Engineer: One short loop on this target carries an aspartate between a proline and a glycine: an acidic side chain at the rim of a surface built from strands and loops. What is the protein, and what sits against it?

Analyst: The target is an S9 family peptidase from Phytoactinopolyspora, or perhaps one domain of it. The binder is a 90-residue helical minibinder. Every complex here is a computer model, and every verdict on binding is computed from such models, not measured.

Engineer: Here are the sequences we start from.
Target: MPVLPPGLFRRWVHMQEEDTEDIRVYRPAEYPLPPARSRDGIEFRPDGTFVRWALGPVDAPVASDEQTWSGDSEDTLRLLGPDGGTDAVLRIADLTDDVLRLRPIQG
Starting binder: SFKELNDAIIKTIKAISELIKKLPKKERKKFRKRLRKLVKASAKARRRTYERLEALGEEALEKKPSKEMIEIYKAAKELLKEVEEALKAQ

Analyst: The aspartate is the target's D47. In the starting model, binder R46 and Y50 on helix 2 both touch it. Helix 1 runs past the target's M1, L80 and G84. Every substitution below is in the binder, and each mutant is compared with the incumbent, the best design so far.

Engineer: Begin on helix 2, with V to Y at position 39. How does that mutant do?

Analyst: It is a poorer predicted binder, so the starting design stays the incumbent. V39 packs against the target's P82. Y39 still does, and adds contacts with the target's T68, L80 and G81, plus hydrogen bonds to T68 and to the backbone of T68 and L80. The longer contact list doesn't explain the drop; the ring's bulk may be a poor fit here, but that is a guess.

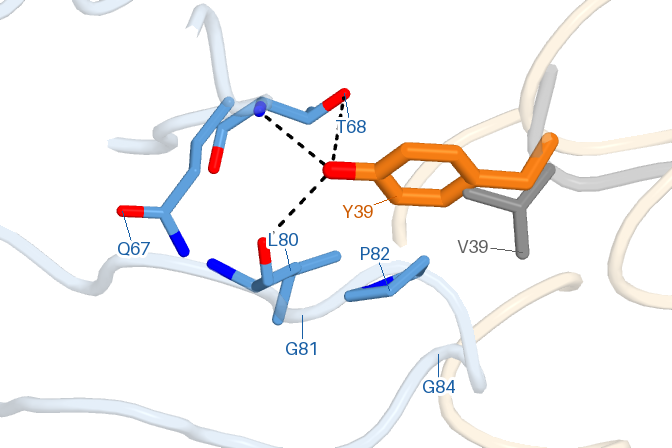
V to Y at position 39, with the old side chain in gray, the new one in orange, and the target's Q67, T68, L80, G81, P82 and G84 in blue. Here and below, any dashes link polar atoms that lie close in one sampled model; only those that persist from model to model count as bonds in the text.

Engineer: Now helix 1, near its start: K to F at position 3.

Analyst: By the model, this mutant is far more likely to bind, and it becomes the incumbent. K3 hydrogen-bonds to the backbone of the target's M1 and packs on M1 and P2. F3 gives all that up for a light touch on M1 and P46. Contacts alone don't account for so large a gain, though a hydrophobic ring plausibly suits this nonpolar corner better than a charged chain.

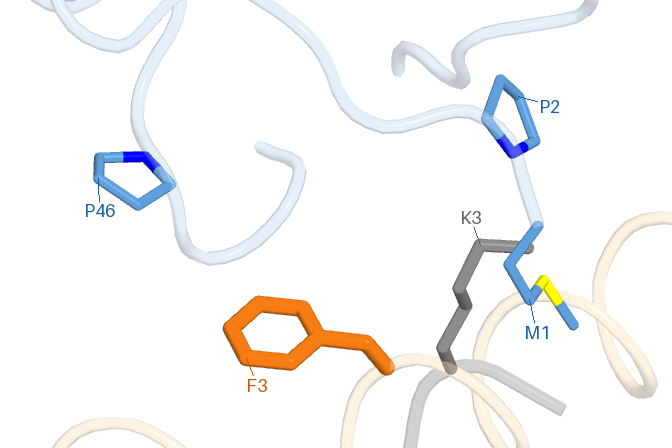
K to F at position 3, beside the target's M1, P2 and P46.

Engineer: Further along helix 1, what about I to R at position 10?

Analyst: That is computed to be strongly unfavorable, and the incumbent stands. I10 packs on the target's T68 and S70. R10 keeps S70, adds a hydrogen bond to it and reaches L80, but loses T68. The likely cost is putting a long, charged chain where a compact hydrophobic one sat.

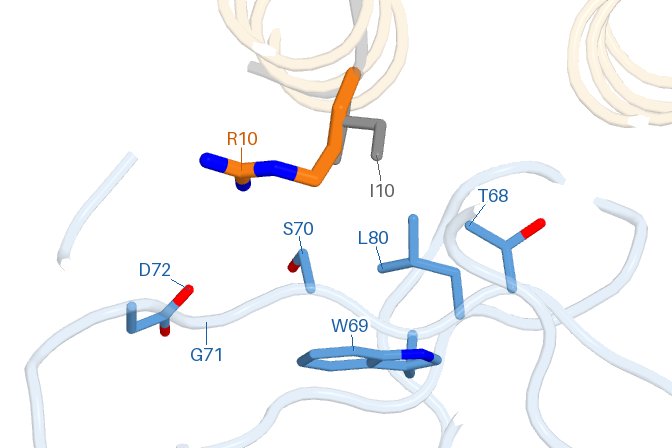
I to R at position 10, with the target's T68, W69, S70, G71, D72 and L80.

Engineer: Back to position 3, which now holds F. Suppose it goes from F to A.

Analyst: The substitution is predicted to diminish binding, and F3 stays. A3 grazes the target's M1 but no longer reaches P46. Binder I13 picks up a contact with L80, which evidently isn't enough to compensate. The simplest inference is that alanine is too small to replace the ring.

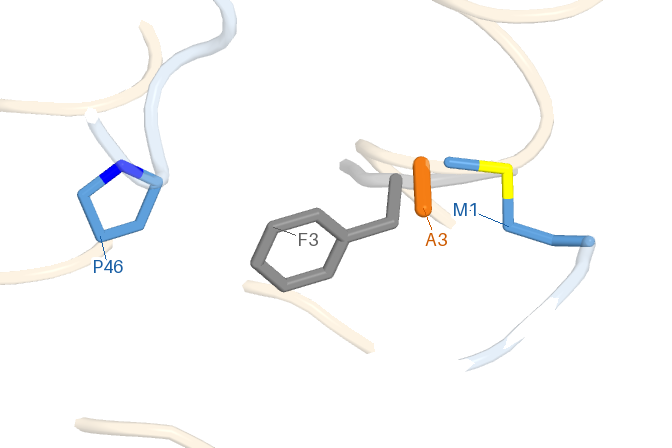
F to A at position 3, with the target's M1 and P46.

Engineer: And S to D at position 17, also on helix 1?

Analyst: This mutant is predicted to bind more weakly, so the incumbent is unchanged. Both side chains pack on the target's G84. Around D17, binder I13 gains L80 and L35 gains G84, while I10 loses T68. The added negative charge may be unwelcome, since the target's acidic D83 is next to G84 in sequence.

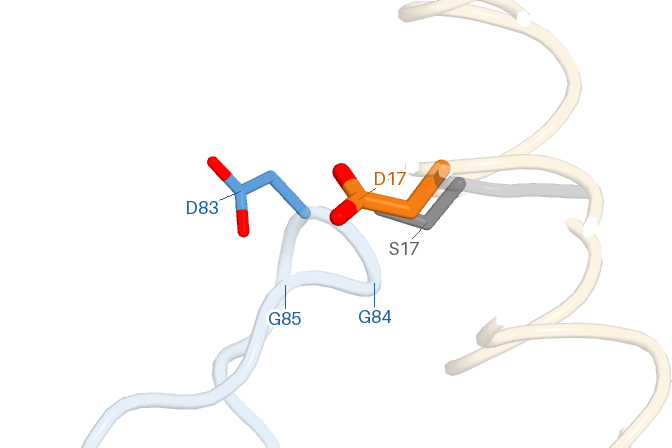
S to D at position 17, with the target's D83, G84 and G85.

Engineer: The next mutant carries two substitutions on helix 1: F to Y at position 2 and I to L at position 10.

Analyst: Together they make a poorer predicted binder, and neither is kept. F2 only brushes the target's D47, while Y2 hydrogen-bonds to its backbone. L10 holds T68 but drops S70, and binder R46 loses a hydrogen bond to T49. A slightly different hydrophobic shape at position 10 could matter, but the pair can't tell us which change does the harm.

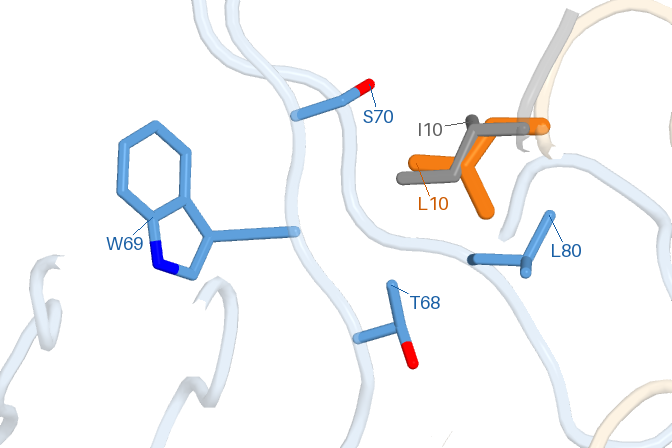
I to L at position 10, with the target's T68, W69, S70 and L80.

Engineer: Another pair on helix 1: F to W at position 3 and I to E at position 13.

Analyst: By the model, this mutant is far less likely to bind, and the incumbent holds. F3 lightly touches the target's M1 and P46, and I13 packs on G84. With both changed, the model doesn't settle on a trustworthy placement, so there are no new contacts to interpret. Placing a charged glutamate where a hydrophobic isoleucine sat is one plausible cause, but the tryptophan isn't cleared either.

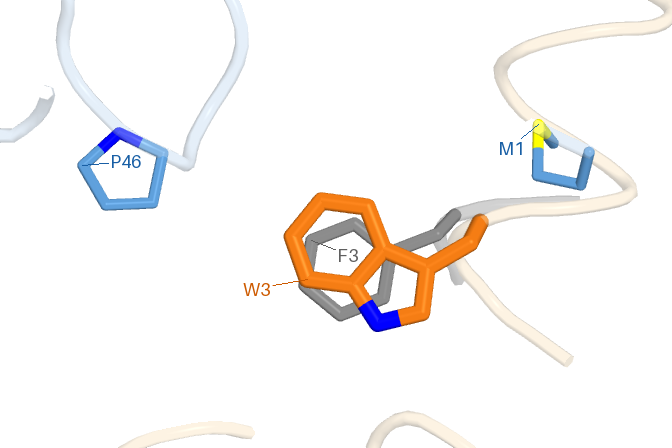
F to W at position 3, with the target's M1 and P46.

Engineer: Over to helix 2, with L to A at position 35.

Analyst: The prediction is essentially unchanged, so the incumbent keeps its leucine. L35 packs on the target's D83; A35 only skims P82 and D83. Meanwhile binder S17 gains a hydrogen bond to the backbone of G85, V39 gains D83, and R46 loses its hydrogen bond to T49. Leucine's bulk seems to earn little beside an acidic residue.

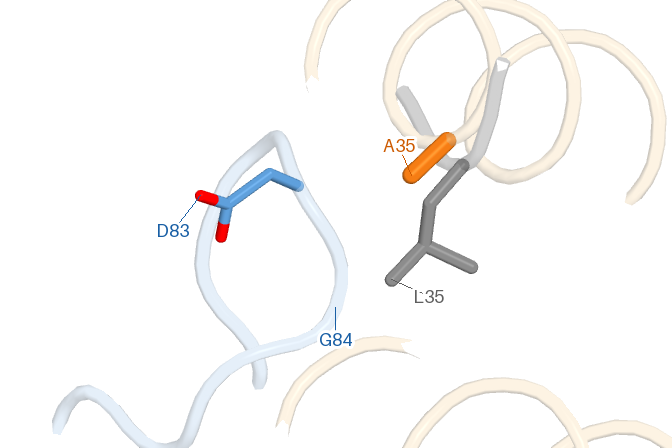
L to A at position 35, with the target's D83 and G84.

Engineer: Position 3 again, this time F to L.

Analyst: It is computed to be unfavorable, and phenylalanine remains. L3 still grazes the target's M1 but loses its touch on P46, while binder I13 gains L80, much as in the alanine mutant. Since leucine is hydrophobic and fairly large, the shortfall hints that the aromatic ring itself matters.

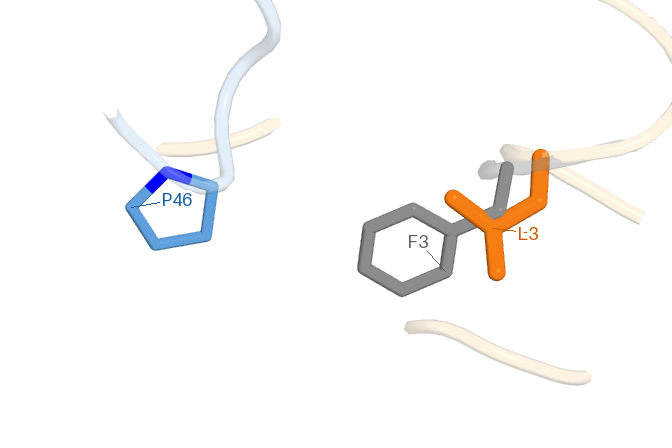
F to L at position 3, with the target's P46.

Engineer: Position 35 once more, L to N, together with I to V at position 72 on helix 4.

Analyst: This pair is predicted to boost binding, and the mutant becomes the incumbent. N35 replaces leucine's packing on the target's D83 with a hydrogen bond to that residue's backbone. Position 72 has no steady target contact before or after. Binder F2 now packs on D47 and S17 bonds to the backbone of G85, while I13 loses G84 and R46 loses its packing on D47. A polar side chain plausibly suits this loop, though the valine's share is untested.

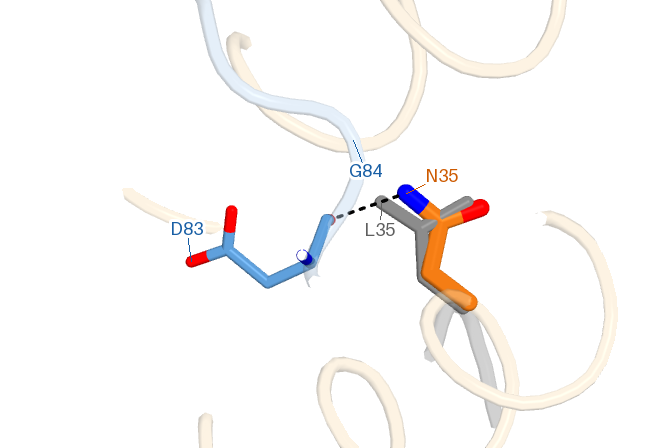
L to N at position 35, with the target's D83 and G84.

Engineer: From there, N to K at position 35 plus V to M at position 39, both on helix 2.

Analyst: The mutant is predicted to bind much more weakly, and neither substitution is carried forward. The binder lands elsewhere: K35 forms salt bridges with the target's D97 and D98, and M39 packs on P28, E30 and Y31. The incumbent's N35 bond to D83 and V39 packing on P82 are gone. Lysine's attraction to acidic residues may help draw the binder away, but the pair doesn't separate the two effects.

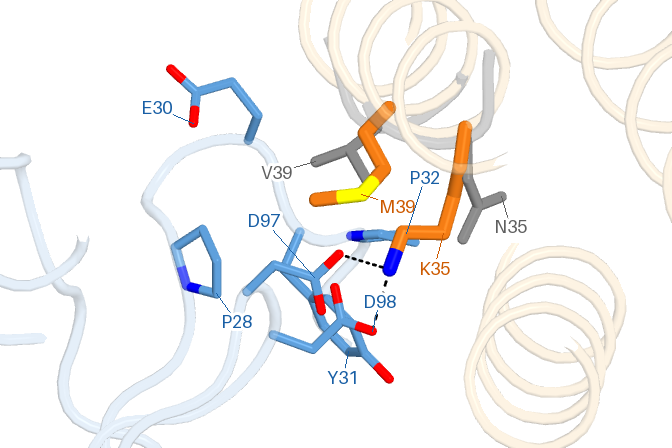
V to M at position 39 and N to K at position 35, the old binder laid onto the new pose, with the target's P28, E30, Y31, P32, D97 and D98.

Engineer: Next, F to H at position 2 on helix 1.

Analyst: By the model, it is much less likely to bind; the incumbent stays. F2 packs on the target's D47, and H2 has no steady contact. Binder Y50 also loses P46 and D47, and R46 loses its bond to the backbone of G48. New contacts from N6 and R46 to D47 don't make up for it. Histidine is the more polar ring, which probably weakens the packing.

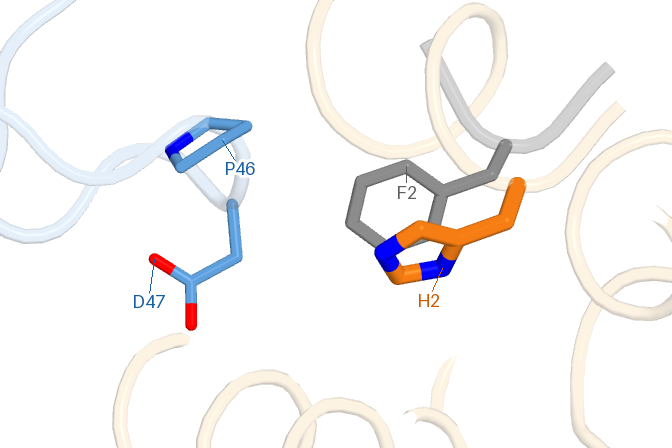
F to H at position 2, with the target's P46 and D47.

Engineer: What does R to Y at position 36, on helix 2, do?

Analyst: It makes a far poorer predicted binder, so arginine stays. R36 only skims the target's P82 and D83, whereas Y36 packs on P82. More packing, worse prediction: the likely loss is a positive charge close to acidic D83.

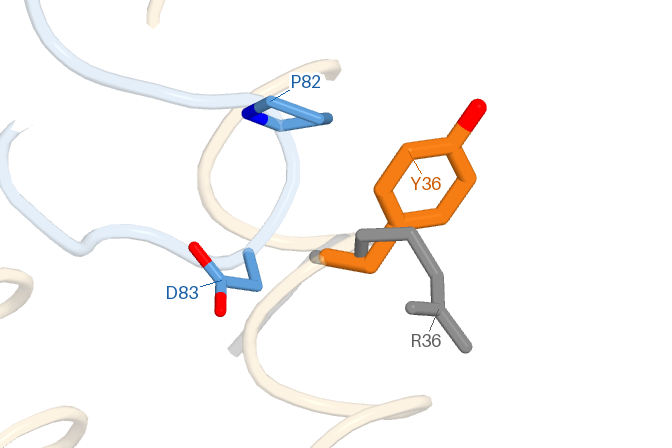
R to Y at position 36, with the target's P82 and D83.

Engineer: Two more on helix 2: R to K at position 47 and Y to N at position 50.

Analyst: Binding is predicted to weaken, and the incumbent is retained. R47 has a salt bridge with the target's E66 and a hydrogen bond to T49; K47 has no steady contact. Y50 packs on P46 and D47, while N50 only hydrogen-bonds to D47. Binder R46 also loses its bonds to the backbone of D47 and G48, despite gains by F3, N6 and K14. Losing the tyrosine's ring could contribute, but the two substitutions are not separated.

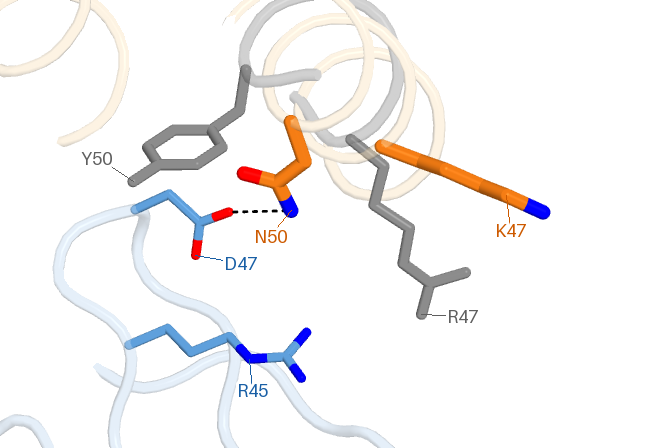
Y to N at position 50 and R to K at position 47, the old binder laid onto the new pose, with the target's R45 and D47.

Engineer: Then N to W at position 6 on helix 1, with R to N at position 46 on helix 2.

Analyst: That pair is computed to be highly unfavorable, and it is dropped. N6 merely skims the target's D47. R46 does much more: it hydrogen-bonds to T49, T68 and the backbone of D47 and G48, and packs on G48 and T68. The mutant has no reliable placement to read. Shortening that arginine is a plausible cause, with tryptophan's bulk also in play.

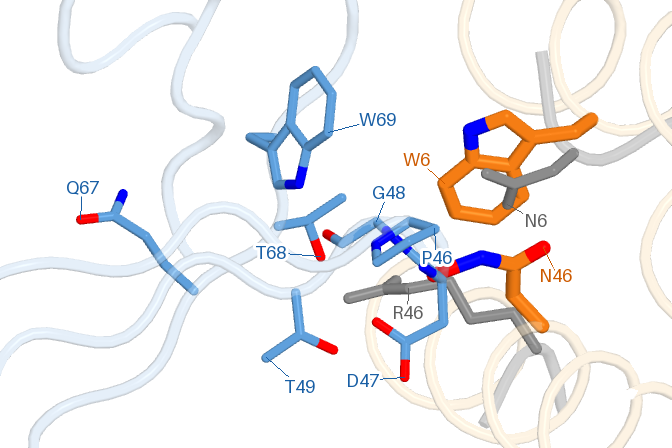
R to N at position 46 and N to W at position 6, with the target's P46, D47, G48, T49, Q67, T68 and W69.

Engineer: Helix 1 again: K to I at position 14.

Analyst: This one is a better predicted binder and becomes the incumbent. K14 packs on the target's R78 with two positive charges close together. I14 keeps that packing and adds L80. Binder F3 now packs on P46, N6 bonds to the backbone of D47 and K11 to that of G71, while I10 loses S70 and R46 loses G48. Relief from like charges is the likely benefit.

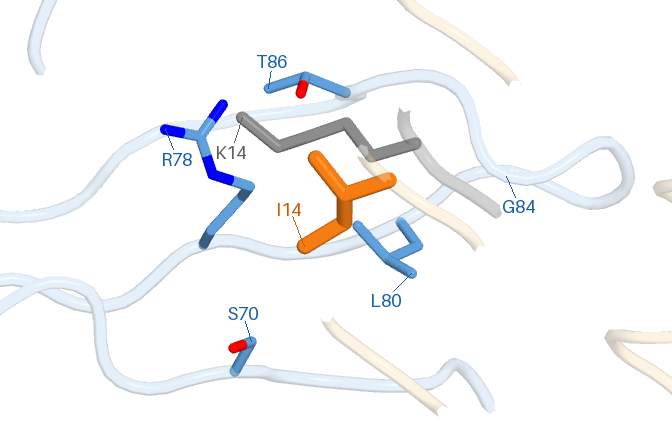
K to I at position 14, with the target's S70, R78, L80, G84 and T86.

Engineer: And R to A at position 32 with Y to K at position 50, both on helix 2?

Analyst: The pair is predicted to diminish binding, so the incumbent stands. Position 32 barely meets the target's D83 either way. K50 gains a salt bridge with D47 and still packs on it, but loses P46. Elsewhere, binder K11 loses its bond to G71 and R47 its salt bridge with E66. Losing the tyrosine's ring is a plausible cost, though the arginine's removal may also count.

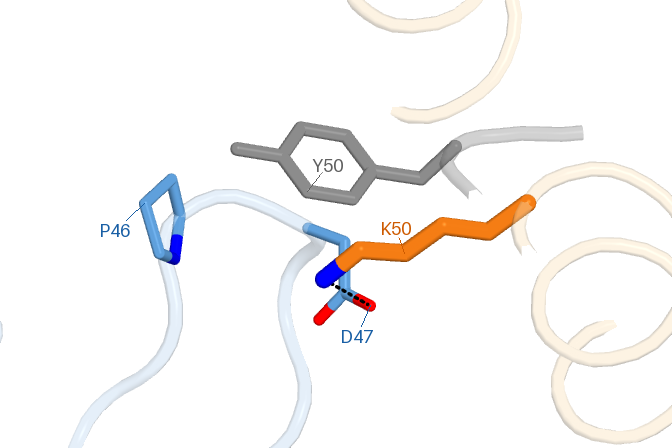
Y to K at position 50, with the target's P46 and D47.

Engineer: So which design comes out on top?

Analyst: The one carrying K3F, L35N, I72V and K14I, which is predicted to bind far more tightly than the starting design.
Final binder: SFFELNDAIIKTIIAISELIKKLPKKERKKFRKRNRKLVKASAKARRRTYERLEALGEEALEKKPSKEMIEVYKAAKELLKEVEEALKAQ

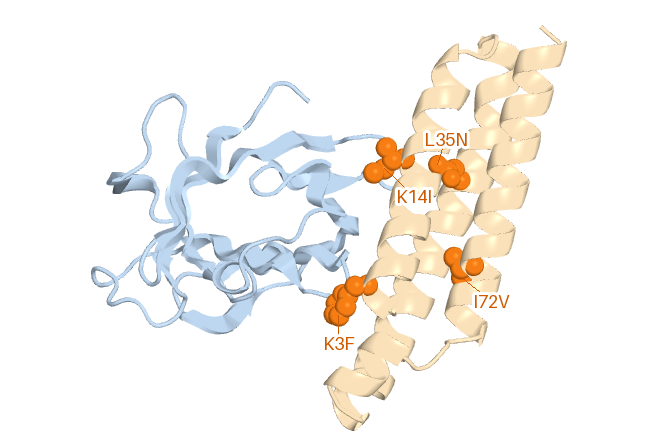
The whole final complex, target in pale blue and binder in pale orange, with the side chains that differ from the start as orange spheres.

Engineer: What does this target want from a binder?

Analyst: The predictions favor hydrophobic side chains along helix 1. Phenylalanine at position 3 beats lysine, alanine and leucine beside the target's M1 and P46. Phenylalanine at position 2 beats histidine against D47. Isoleucine suits position 10, by T68, far better than arginine does, and position 14, by R78 and L80, better than lysine. Position 17 prefers small, neutral serine to aspartate near G84.

On helix 2, the predictions favor arginine at 36 by D83 and compact valine at 39 by P82. Asparagine at 35 looks good for the D83 backbone, but it arrives with the change at 72. Arginines at 46 and 47, reaching D47 through T68 and E66, and tyrosine at 50, on P46 and D47, look worth keeping, though they are only tested in pairs.

What to avoid: positive charge crowding R78, extra negative charge near D83, and trading a well-placed ring for a polar group. And don't judge by contact count: tyrosine at 39 and at 36 both gain packing, and both are predicted to bind more weakly.